# Reading the FliS Surface, One Swap at a Time

The surface this binder covers is mostly helical. Greasy and aromatic side chains fill much of it, with charged and polar residues scattered among them. It belongs to FliS, the flagellar secretion chaperone from a Bacillota bacterium, which holds flagellin before export. The binder is a 66-residue minibinder made of four helices. Its structures and the effects on binding described here are all computed, and nothing has been measured at the bench.

Target sequence: MALPNPYQQYRQQQVNTATPDKLLIMLYDGAIRFCSQAKIAIESRNLEQAHVNLTKAQNIIIEFMTTLNMDYEISRNLYSLYDYLYNRLVEANMKKDTAIIDELIGFLTDLRKTWAEAATKLKAENGPLTGGVSLEG

Starting binder sequence: MDKNSERIQALADKFKKTDDPKEKARLALEILKVAVDSDGSPEVLKIFLAIIMSQTQDPRDFMIEF

This is the structural model for those sequences.
């Protein structure tokens, strides 16, 4: 057996040490990558790979919907947005429709940018994001 | 008189009146964008931090597969 897998160890450390904002961005990047790979798979007529990738994207959106903090009014709007994305992912997977995938990538990309901007502003105000809402109080 | 609060309220009202799921999604995204774009009200930013924290509570095992 060769040496331990350095890539898996590196990725594990990235996840274990990432700040909450980086974790959220990584989840969005994962969803976008799964959508992009599903589009490539459909264009190559590999419908099994398209299904696998779109199902992974669906699972990310479900995680967002089940973990969203619903204490805030804006969370109602965000939940509705996630619900729309989930339903579109299901439809894209059923129809193998790349136009729907392009729409999904557009929404996910804009959401990612919005969260990245929020994180930048939070760090400018409070320093690096760590655990907790008001870690530095 | 907060200009961004008026914009968000107008978008939220339109969101409630719209029946088209895609338009509701677009309006929800616009509400998020305007809220982040408003000049960094510490209160609004704390709401976004709370949402970020809740959505990243358990994903670490989930993310290893990425």
């Amino acid at each position: 057996m060769a040496l331990p897998n350095p890539y898996q160890q590196y990725r594990q450390q990235q996840v274990n040490t990432a700040t909450p904002d980086k974790l959220l961005i990584m989840l969005y990047d994962g969803a976008i990558r799964f959508c992009s790979q599903a589009k490539i798979a459909i264009e190559s007529r590999n419908l099994e790979q398209a299904h696998v990738n779109l199902t992974k994207a669906q699972n990310i959106i479900i995680e967002f919907m089940t973990t969203l903090n619903m204490d805030y009014e804006i969370s109602r709007n965000l939940y509705s947005l996630y619900d729309y994305l989930y339903n579109r992912l299901v439809e894209a997977n059923m129809k193998k429709d790349t136009a729907i995938i392009d729409e999904l990538i557009g929404f996910l990309t804009d959401l990612r940018k919005t969260w990245a901007e929020a994180a930048t502003k939070l760090k400018a105000e409070n320093g690096p994001l760590t655990g907790g809402v008001s870690l530095e109080g | 008189m907060d200009k961004n609060s008026e914009r968000i309220q107008a978008l939220a009202d339109k969101f409630k009146k719209t029946d088209d799921p895609k338009e509701k999604a677009r309006l929800a995204l616009e509400i998020l964008k305007v809220a982040v774009d408003s000049d960094g009200s510490p209160e609004v930013l704390k709401i976004f931090l709370a949402i970020i924290m809740s959505q990243t509570q358990d994903p670490r095992d989930f993310m290893i597969e990425f």

In the starting model, binder helices 2 and 3 carry much of the contact, meeting target residues such as I74, Y84, F107 and W115. Helix 4 and the chain end lie near L27. Each mutant below is compared with the baseline, meaning the best design so far.

## Helix ends and the K121 edge

The first mutant combines A12Q + V36A + I47T, on helices 1, 2 and 3. A12Q + V36A + I47T is expected to leave binding as is, so the baseline stays. A12 had no lasting target contact, while Q12 touches the target's E73 and hydrogen-bonds to N77. A36 loses V36's contacts with T114, E117 and A118 but keeps the backbone hydrogen bond to K121. T47 stays against Y72, as I47 did. The new contacts at Q12 may offset those lost at A36.

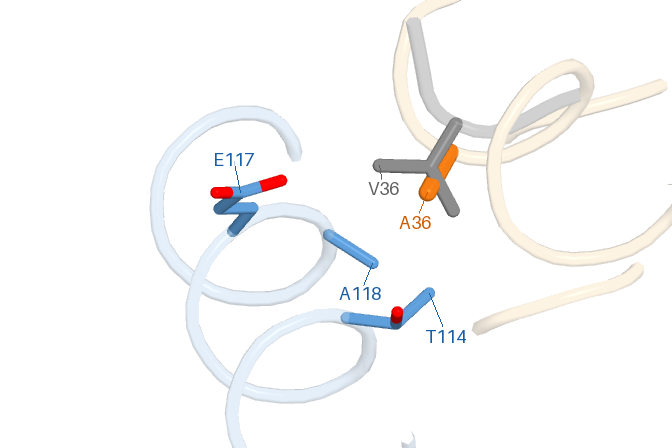
V36A beside target residues T114, E117 and A118, with the old side chain in gray, the new one in orange and the target's residues in blue. Throughout, dashed lines are the polar contacts of just the one model drawn; the description keeps to bonds found in a majority of the models.

Next comes P21S + M53H + R60W, on helices 2, 3 and 4. Now, when it comes to P21S + M53H + R60W, predicted binding to the target gets worse, and the baseline stands. P21 rested on the target's Y84, where S21 makes only slight contact. H53 loses M53's contacts with P20 and G131. W60 keeps V15 and adds R11 and Q12, so the wider reach of this large aromatic evidently doesn't make up for whatever the group costs.

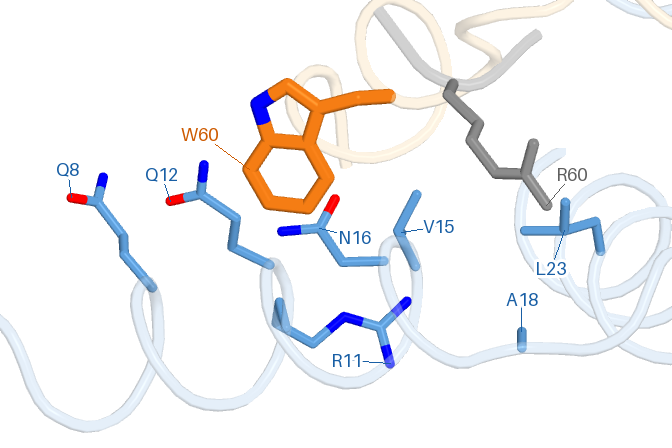
R60W among target residues including R11, Q12 and V15.

Another mutant joins F15L on helix 1 to L45Y + F48W on helix 3. After F15L + L45Y + F48W, the binder is predicted to show a large loss in affinity relative to the running best, so it is set aside. F15 touched the target's N77 and S80, and L15 holds neither. Y45 keeps K121 but trades L122 for E125. W48 keeps W115 and A118 while exchanging I74 for T114. Leucine is smaller than phenylalanine and has no ring, which may be why position 15 lets go, though the three swaps can't be separated.

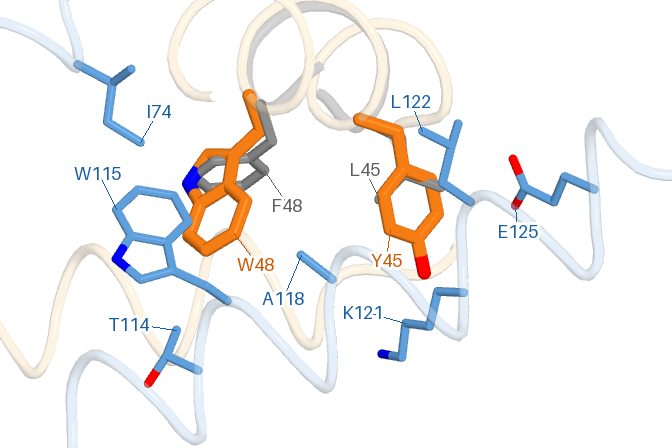
L45Y and F48W near target residues I74, W115, K121, L122 and E125.

## Helix 2 and the chain end

This mutant pairs A28L + V36L on helix 2 with F66M at the binder's last residue. A28L + V36L + F66M, compared with the running best, is predicted to preserve affinity for the target, and the baseline doesn't change. L28 keeps the target's N77 and adds S80 and L81, while L36 keeps its old contacts and adds K121. M66 holds on to G30 and F34 but loses L27, I60 and the backbone hydrogen bond to R33. All three swaps keep a nonpolar side chain, which may help explain the even result.

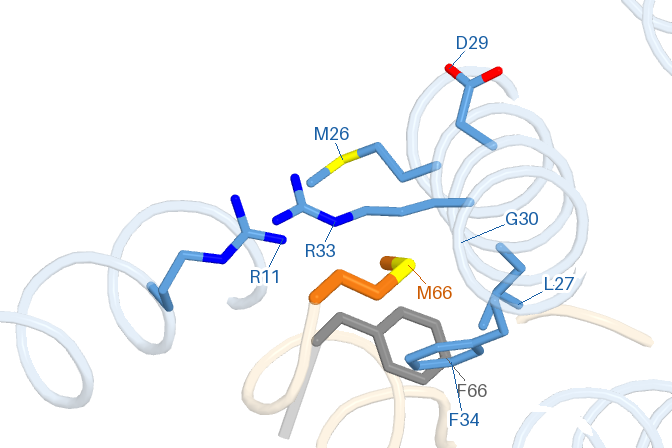
F66M at the chain end, near target residues L27, G30, R33 and F34.

The chain end changes again in L45R + F48L + F66L, whose other two swaps are on helix 3. Here's the takeaway for L45R + F48L + F66L: predicted binding improves, and all three swaps pass into the new baseline. R45 keeps the target's L122 and forms a salt bridge with E125. L48 keeps W115 but gives up I74 and A118. L66 touches M26, L27, G30 and F34, and its backbone hydrogen-bonds to both R11 and R33. The opposite charges of R45 and E125 suit each other, but the contacts don't show which swap brings the gain.

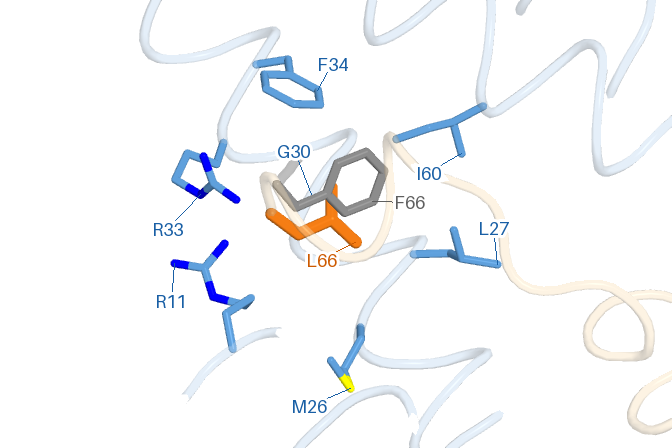
F66L at the chain end, near target residues R11, L27, R33, F34 and I60.

## Helices 3 and 4 around W115

Helix 3 takes L48Y + I52V here, and helix 4 takes E65Q. It is L48Y + I52V + E65Q that is being evaluated, and the resulting binder is predicted to be a looser binder of the target than the running best, so L48, I52 and E65 stay. Y48 trades W115 for D21, A118, A119 and L122 on the target. V52 keeps P20 but loses L24 and W115, and Q65 loses the backbone hydrogen bond to R11. Valine is smaller than isoleucine, which may account for the shorter reach at position 52.

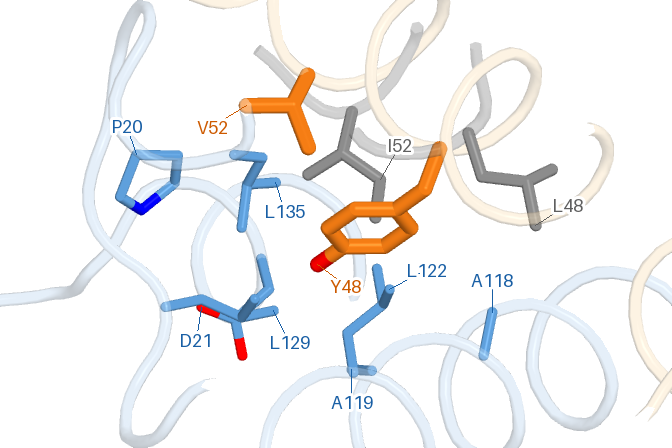
L48Y and I52V near target residues P20, D21, A118 and L122.

The same two helices change in I51Q + R60K + I64K. I51Q + R60K + I64K is expected to weaken binding, and the baseline is kept. I51 sat against the target's L68 and W115. Q51 keeps W115, loses L68, and hydrogen-bonds to S75 and to the backbone of N69. K60 makes only a slight contact with E63, where R60 had none. K64 still touches Q12 but loses the backbone hydrogen bond to R11. Polar glutamine may be a poor trade for isoleucine beside such nonpolar neighbors.

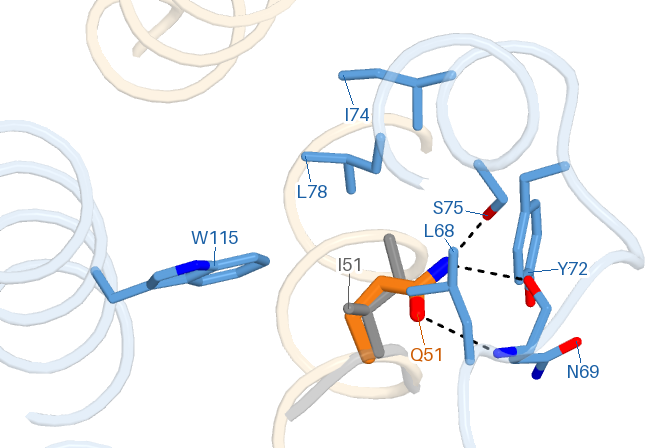
I51Q near target residues L68, N69, S75 and W115.

## Helix 2 beside F107 and D110

Two swaps on helix 2 and one on helix 3 make up K22F + L29N + Q55W. Now, when it comes to K22F + L29N + Q55W, predicted binding to the target gets worse, leaving the baseline in place. F22 keeps the target's Y84 and E103 and adds F107. N29 keeps F107 and hydrogen-bonds to D110 but loses L111. W55 keeps L24 and gains L27, at the price of F64, L68 and Y82. Losing nonpolar leucine next to L111 may be part of the cost.

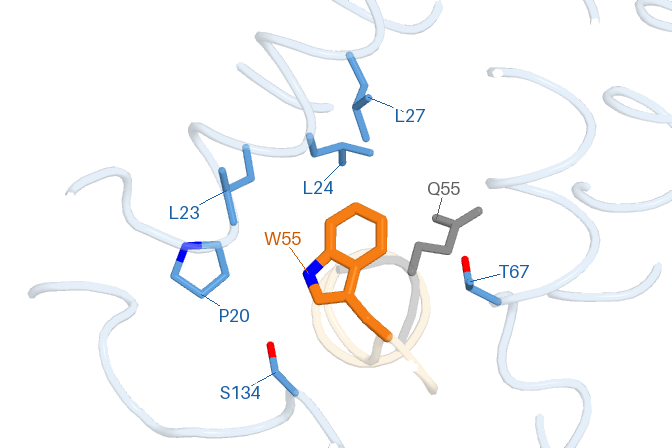
Q55W near target residues L24, L27 and T67, with the old binder laid onto the new pose.

A25R + K33A + I47V also has two swaps on helix 2 and one on helix 3. After A25R + K33A + I47V, the binder is predicted to show a large loss in affinity relative to the running best, and the baseline holds. The model settles on no reliable pose, so there are no new contacts to read. In the baseline, A25 lies against the target's Y84 and F107, K33 forms a salt bridge with D110, and I47 touches Y72. Arginine is far larger than alanine and charged, so it may fit badly beside those two aromatics.

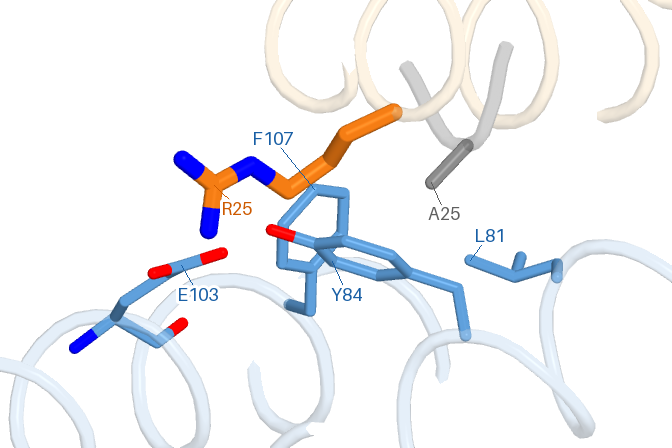
A25R near target residues L81, Y84, E103 and F107, with the variant laid onto the earlier design's pose.

## From the chain end to the E125 edge

V36N + I51D + L66I spans helix 2, helix 3 and the chain end. V36N + I51D + L66I, compared with the running best, is predicted to greatly reduce affinity for the target, so none of it is kept. N36 loses only E117 on the target. D51 gives up L68 and W115 for Y72, with hydrogen bonds to S75 and the backbone of N69. I66 keeps F34 and the backbone hydrogen bond to R11, but loses R33, M26, L27 and G30. A charged aspartate in place of isoleucine may be costly among nonpolar neighbors.

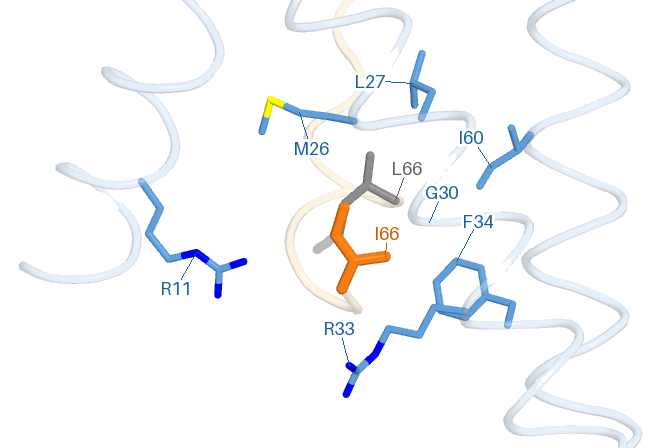
L66I at the chain end, near target residues R11, M26, L27, R33 and F34.

Helix 2 carries P21A + K33R in this mutant, and helix 3 carries R45Y. Here's the takeaway for P21A + K33R + R45Y: predicted binding holds steady, and the baseline is unchanged. A21 stays on the target's Y84. R33 keeps the salt bridge to D110 but loses T114. Y45 gives up the salt bridge to E125, yet still touches it along with L122, and adds K121. Keeping a positive charge at position 33 may help preserve the balance.

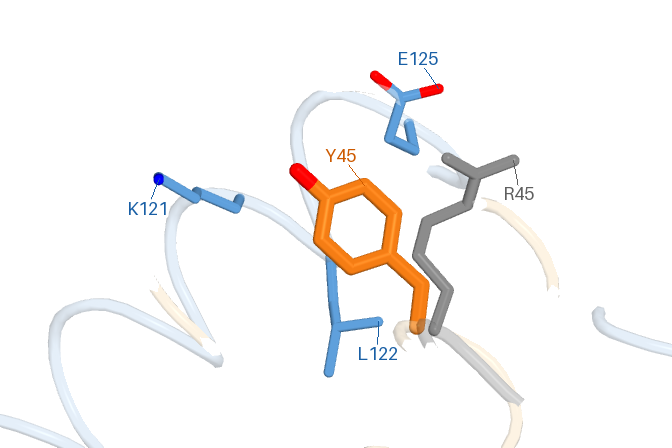
R45Y near target residues K121, L122 and E125.

R26K + I51L + E65L puts one swap on each of helices 2, 3 and 4. It is R26K + I51L + E65L that is being evaluated, and the resulting binder is predicted to be a looser binder of the target than the running best, so the baseline remains. K26 touches the target's F107 just as R26 did. L51 keeps W115 but exchanges L68 for I74 and L78. L65 gives up a backbone hydrogen bond to R11 and gains N59, I60 and E63. These contacts don't explain the loss.

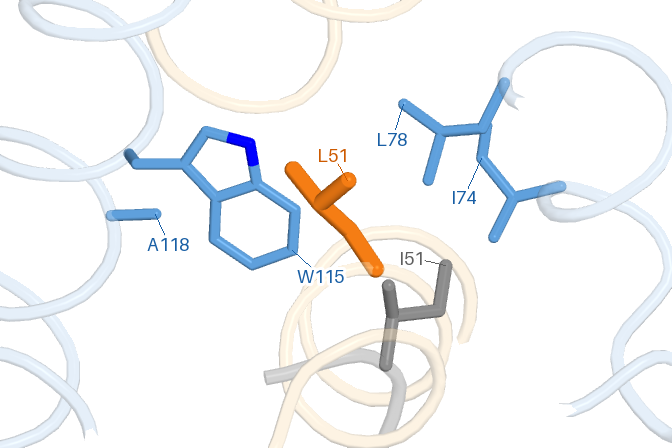
I51L near target residues I74, L78, W115 and A118, with the old binder laid onto the new pose.

## Helix 1 and its neighbors

F15K + P21K + I47L places one swap on each of helices 1, 2 and 3. F15K + P21K + I47L is expected to weaken binding, and the baseline stays put. K15 hydrogen-bonds to the target's S80 but loses F15's contact with N77. K21 still touches Y84, and L47 still touches Y72. Trading an aromatic ring for a charged chain at position 15 may be what hurts, though the other swaps could contribute.

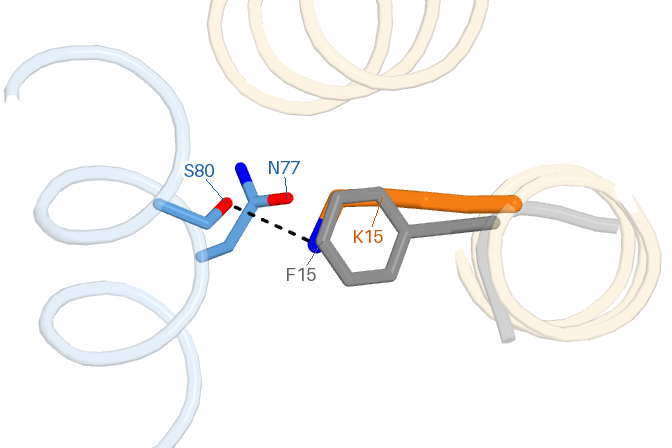
F15K near target residues N77 and S80.

In A12Q + A35Y + E65L, the swaps fall on helices 1, 2 and 4. Now, when it comes to A12Q + A35Y + E65L, predicted binding to the target gets better, and all three swaps join the baseline. Q12 again touches the target's E73 and hydrogen-bonds to N77. Y35 sits firmly against I74, which A35 only grazed. L65 trades the backbone hydrogen bond to R11 for L27, N59, I60 and E63. Tyrosine's larger aromatic side chain may help at position 35, but the gain belongs to the group.

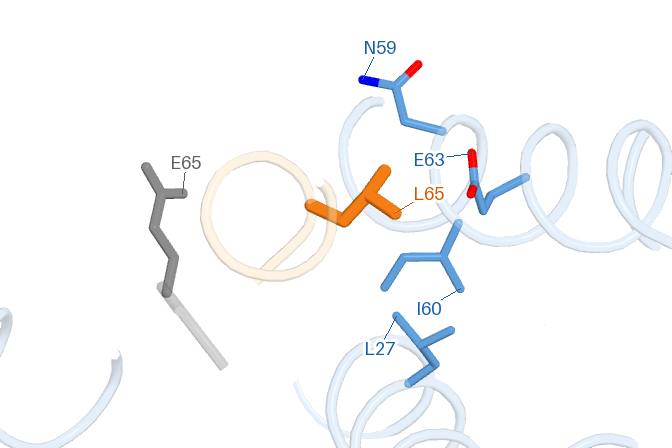
E65L near target residues L27, N59, I60 and E63, with the old binder laid onto the new pose.

## Helix 2 and the L27–I60 patch

I31K + L32V + L65Q changes two neighbors on helix 2 and one residue on helix 4. After I31K + L32V + L65Q, the binder is predicted to show a loss in affinity relative to the running best, and the baseline survives. K31 keeps the target's I74 and gains a hydrogen bond to N77. V32 keeps W115 and picks up I74, but loses L78 and T114. Q65 holds none of L65's contacts, perhaps because polar glutamine suits L27 and I60 less well than leucine does.

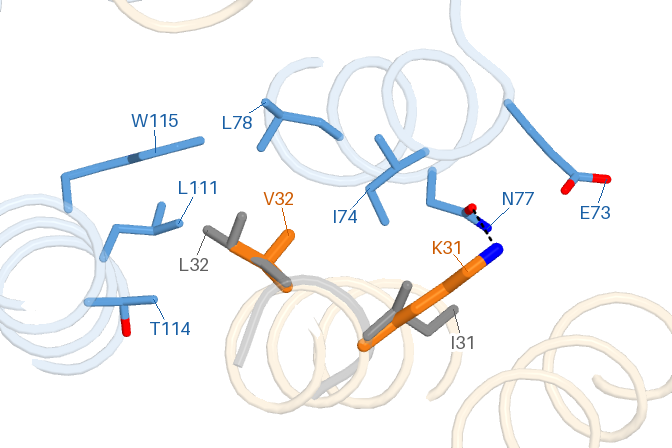
I31K and L32V near target residues I74, N77, L78, T114 and W115.

L29F + A50L + L65S touches helices 2, 3 and 4. L29F + A50L + L65S, compared with the running best, is predicted to reduce affinity for the target, so the baseline is retained. F29 keeps the target's D110 and L111 and adds T114, while L50 stays on Y72. S65 loses all of L65's contacts, and serine's small, polar side chain is a plausible reason.

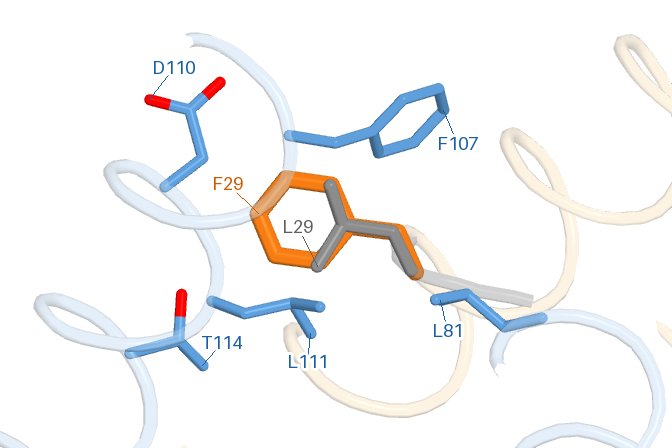
L29F near target residues F107, D110, L111 and T114.

## The assembled interface

The overall best is the mutant that brought in A12Q + A35Y + E65L on top of L45R + F48L + F66L. It is predicted to bind better than the starting design, and its modelled interface is confident.

Final binder sequence: MDKNSERIQALQDKFKKTDDPKEKARLALEILKVYVDSDGSPEVRKILLAIIMSQTQDPRDFMILL

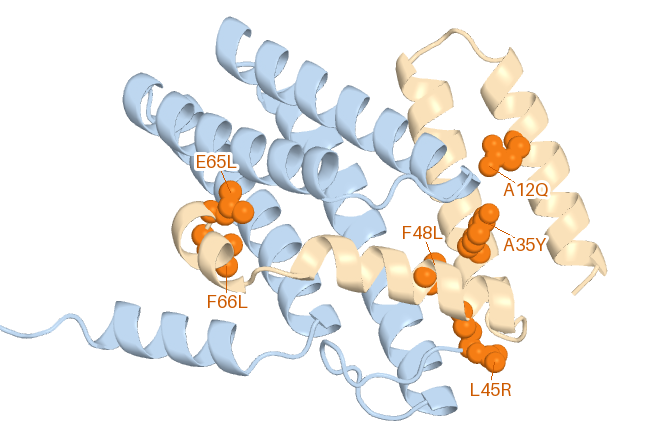
The whole final complex, with the target in pale blue, the binder in pale orange and the side chains that differ from the start as orange spheres.

## What this target wants from a binder

The predictions favor a nonpolar core on binder helix 3. Isoleucine at 51 and 52 and leucine at 48 sit by the target's W115, and every mutant that replaced them in the improved designs lost ground. At 51, even leucine came with a loss, though always in company.

On helix 4 and the chain end, leucine at 65 and 66 suits the patch around L27. Glutamine or serine at 65 appears only in weaker mutants. Leucine there appears in one weaker mutant and one stronger one, so its benefit may depend on its partners.

Helix 2 favors leucine at 29, a small residue at 25 and a positive charge at 33, facing D110. Tyrosine at 35 reaches I74. On helix 1, phenylalanine at 15 is worth keeping, since both leucine and lysine came with losses, and glutamine at 12 can reach E73 and N77.

Some positions look more forgiving. Arginine and tyrosine at 45 came out even when exchanged in the improved design, and 36 accepted alanine or leucine without a predicted change.

What to avoid, as far as these predictions go, is polar or charged side chains facing W115 or L27, and bulk at position 25. Because the swaps always came in threes, each of these lessons is a lead to test one change at a time.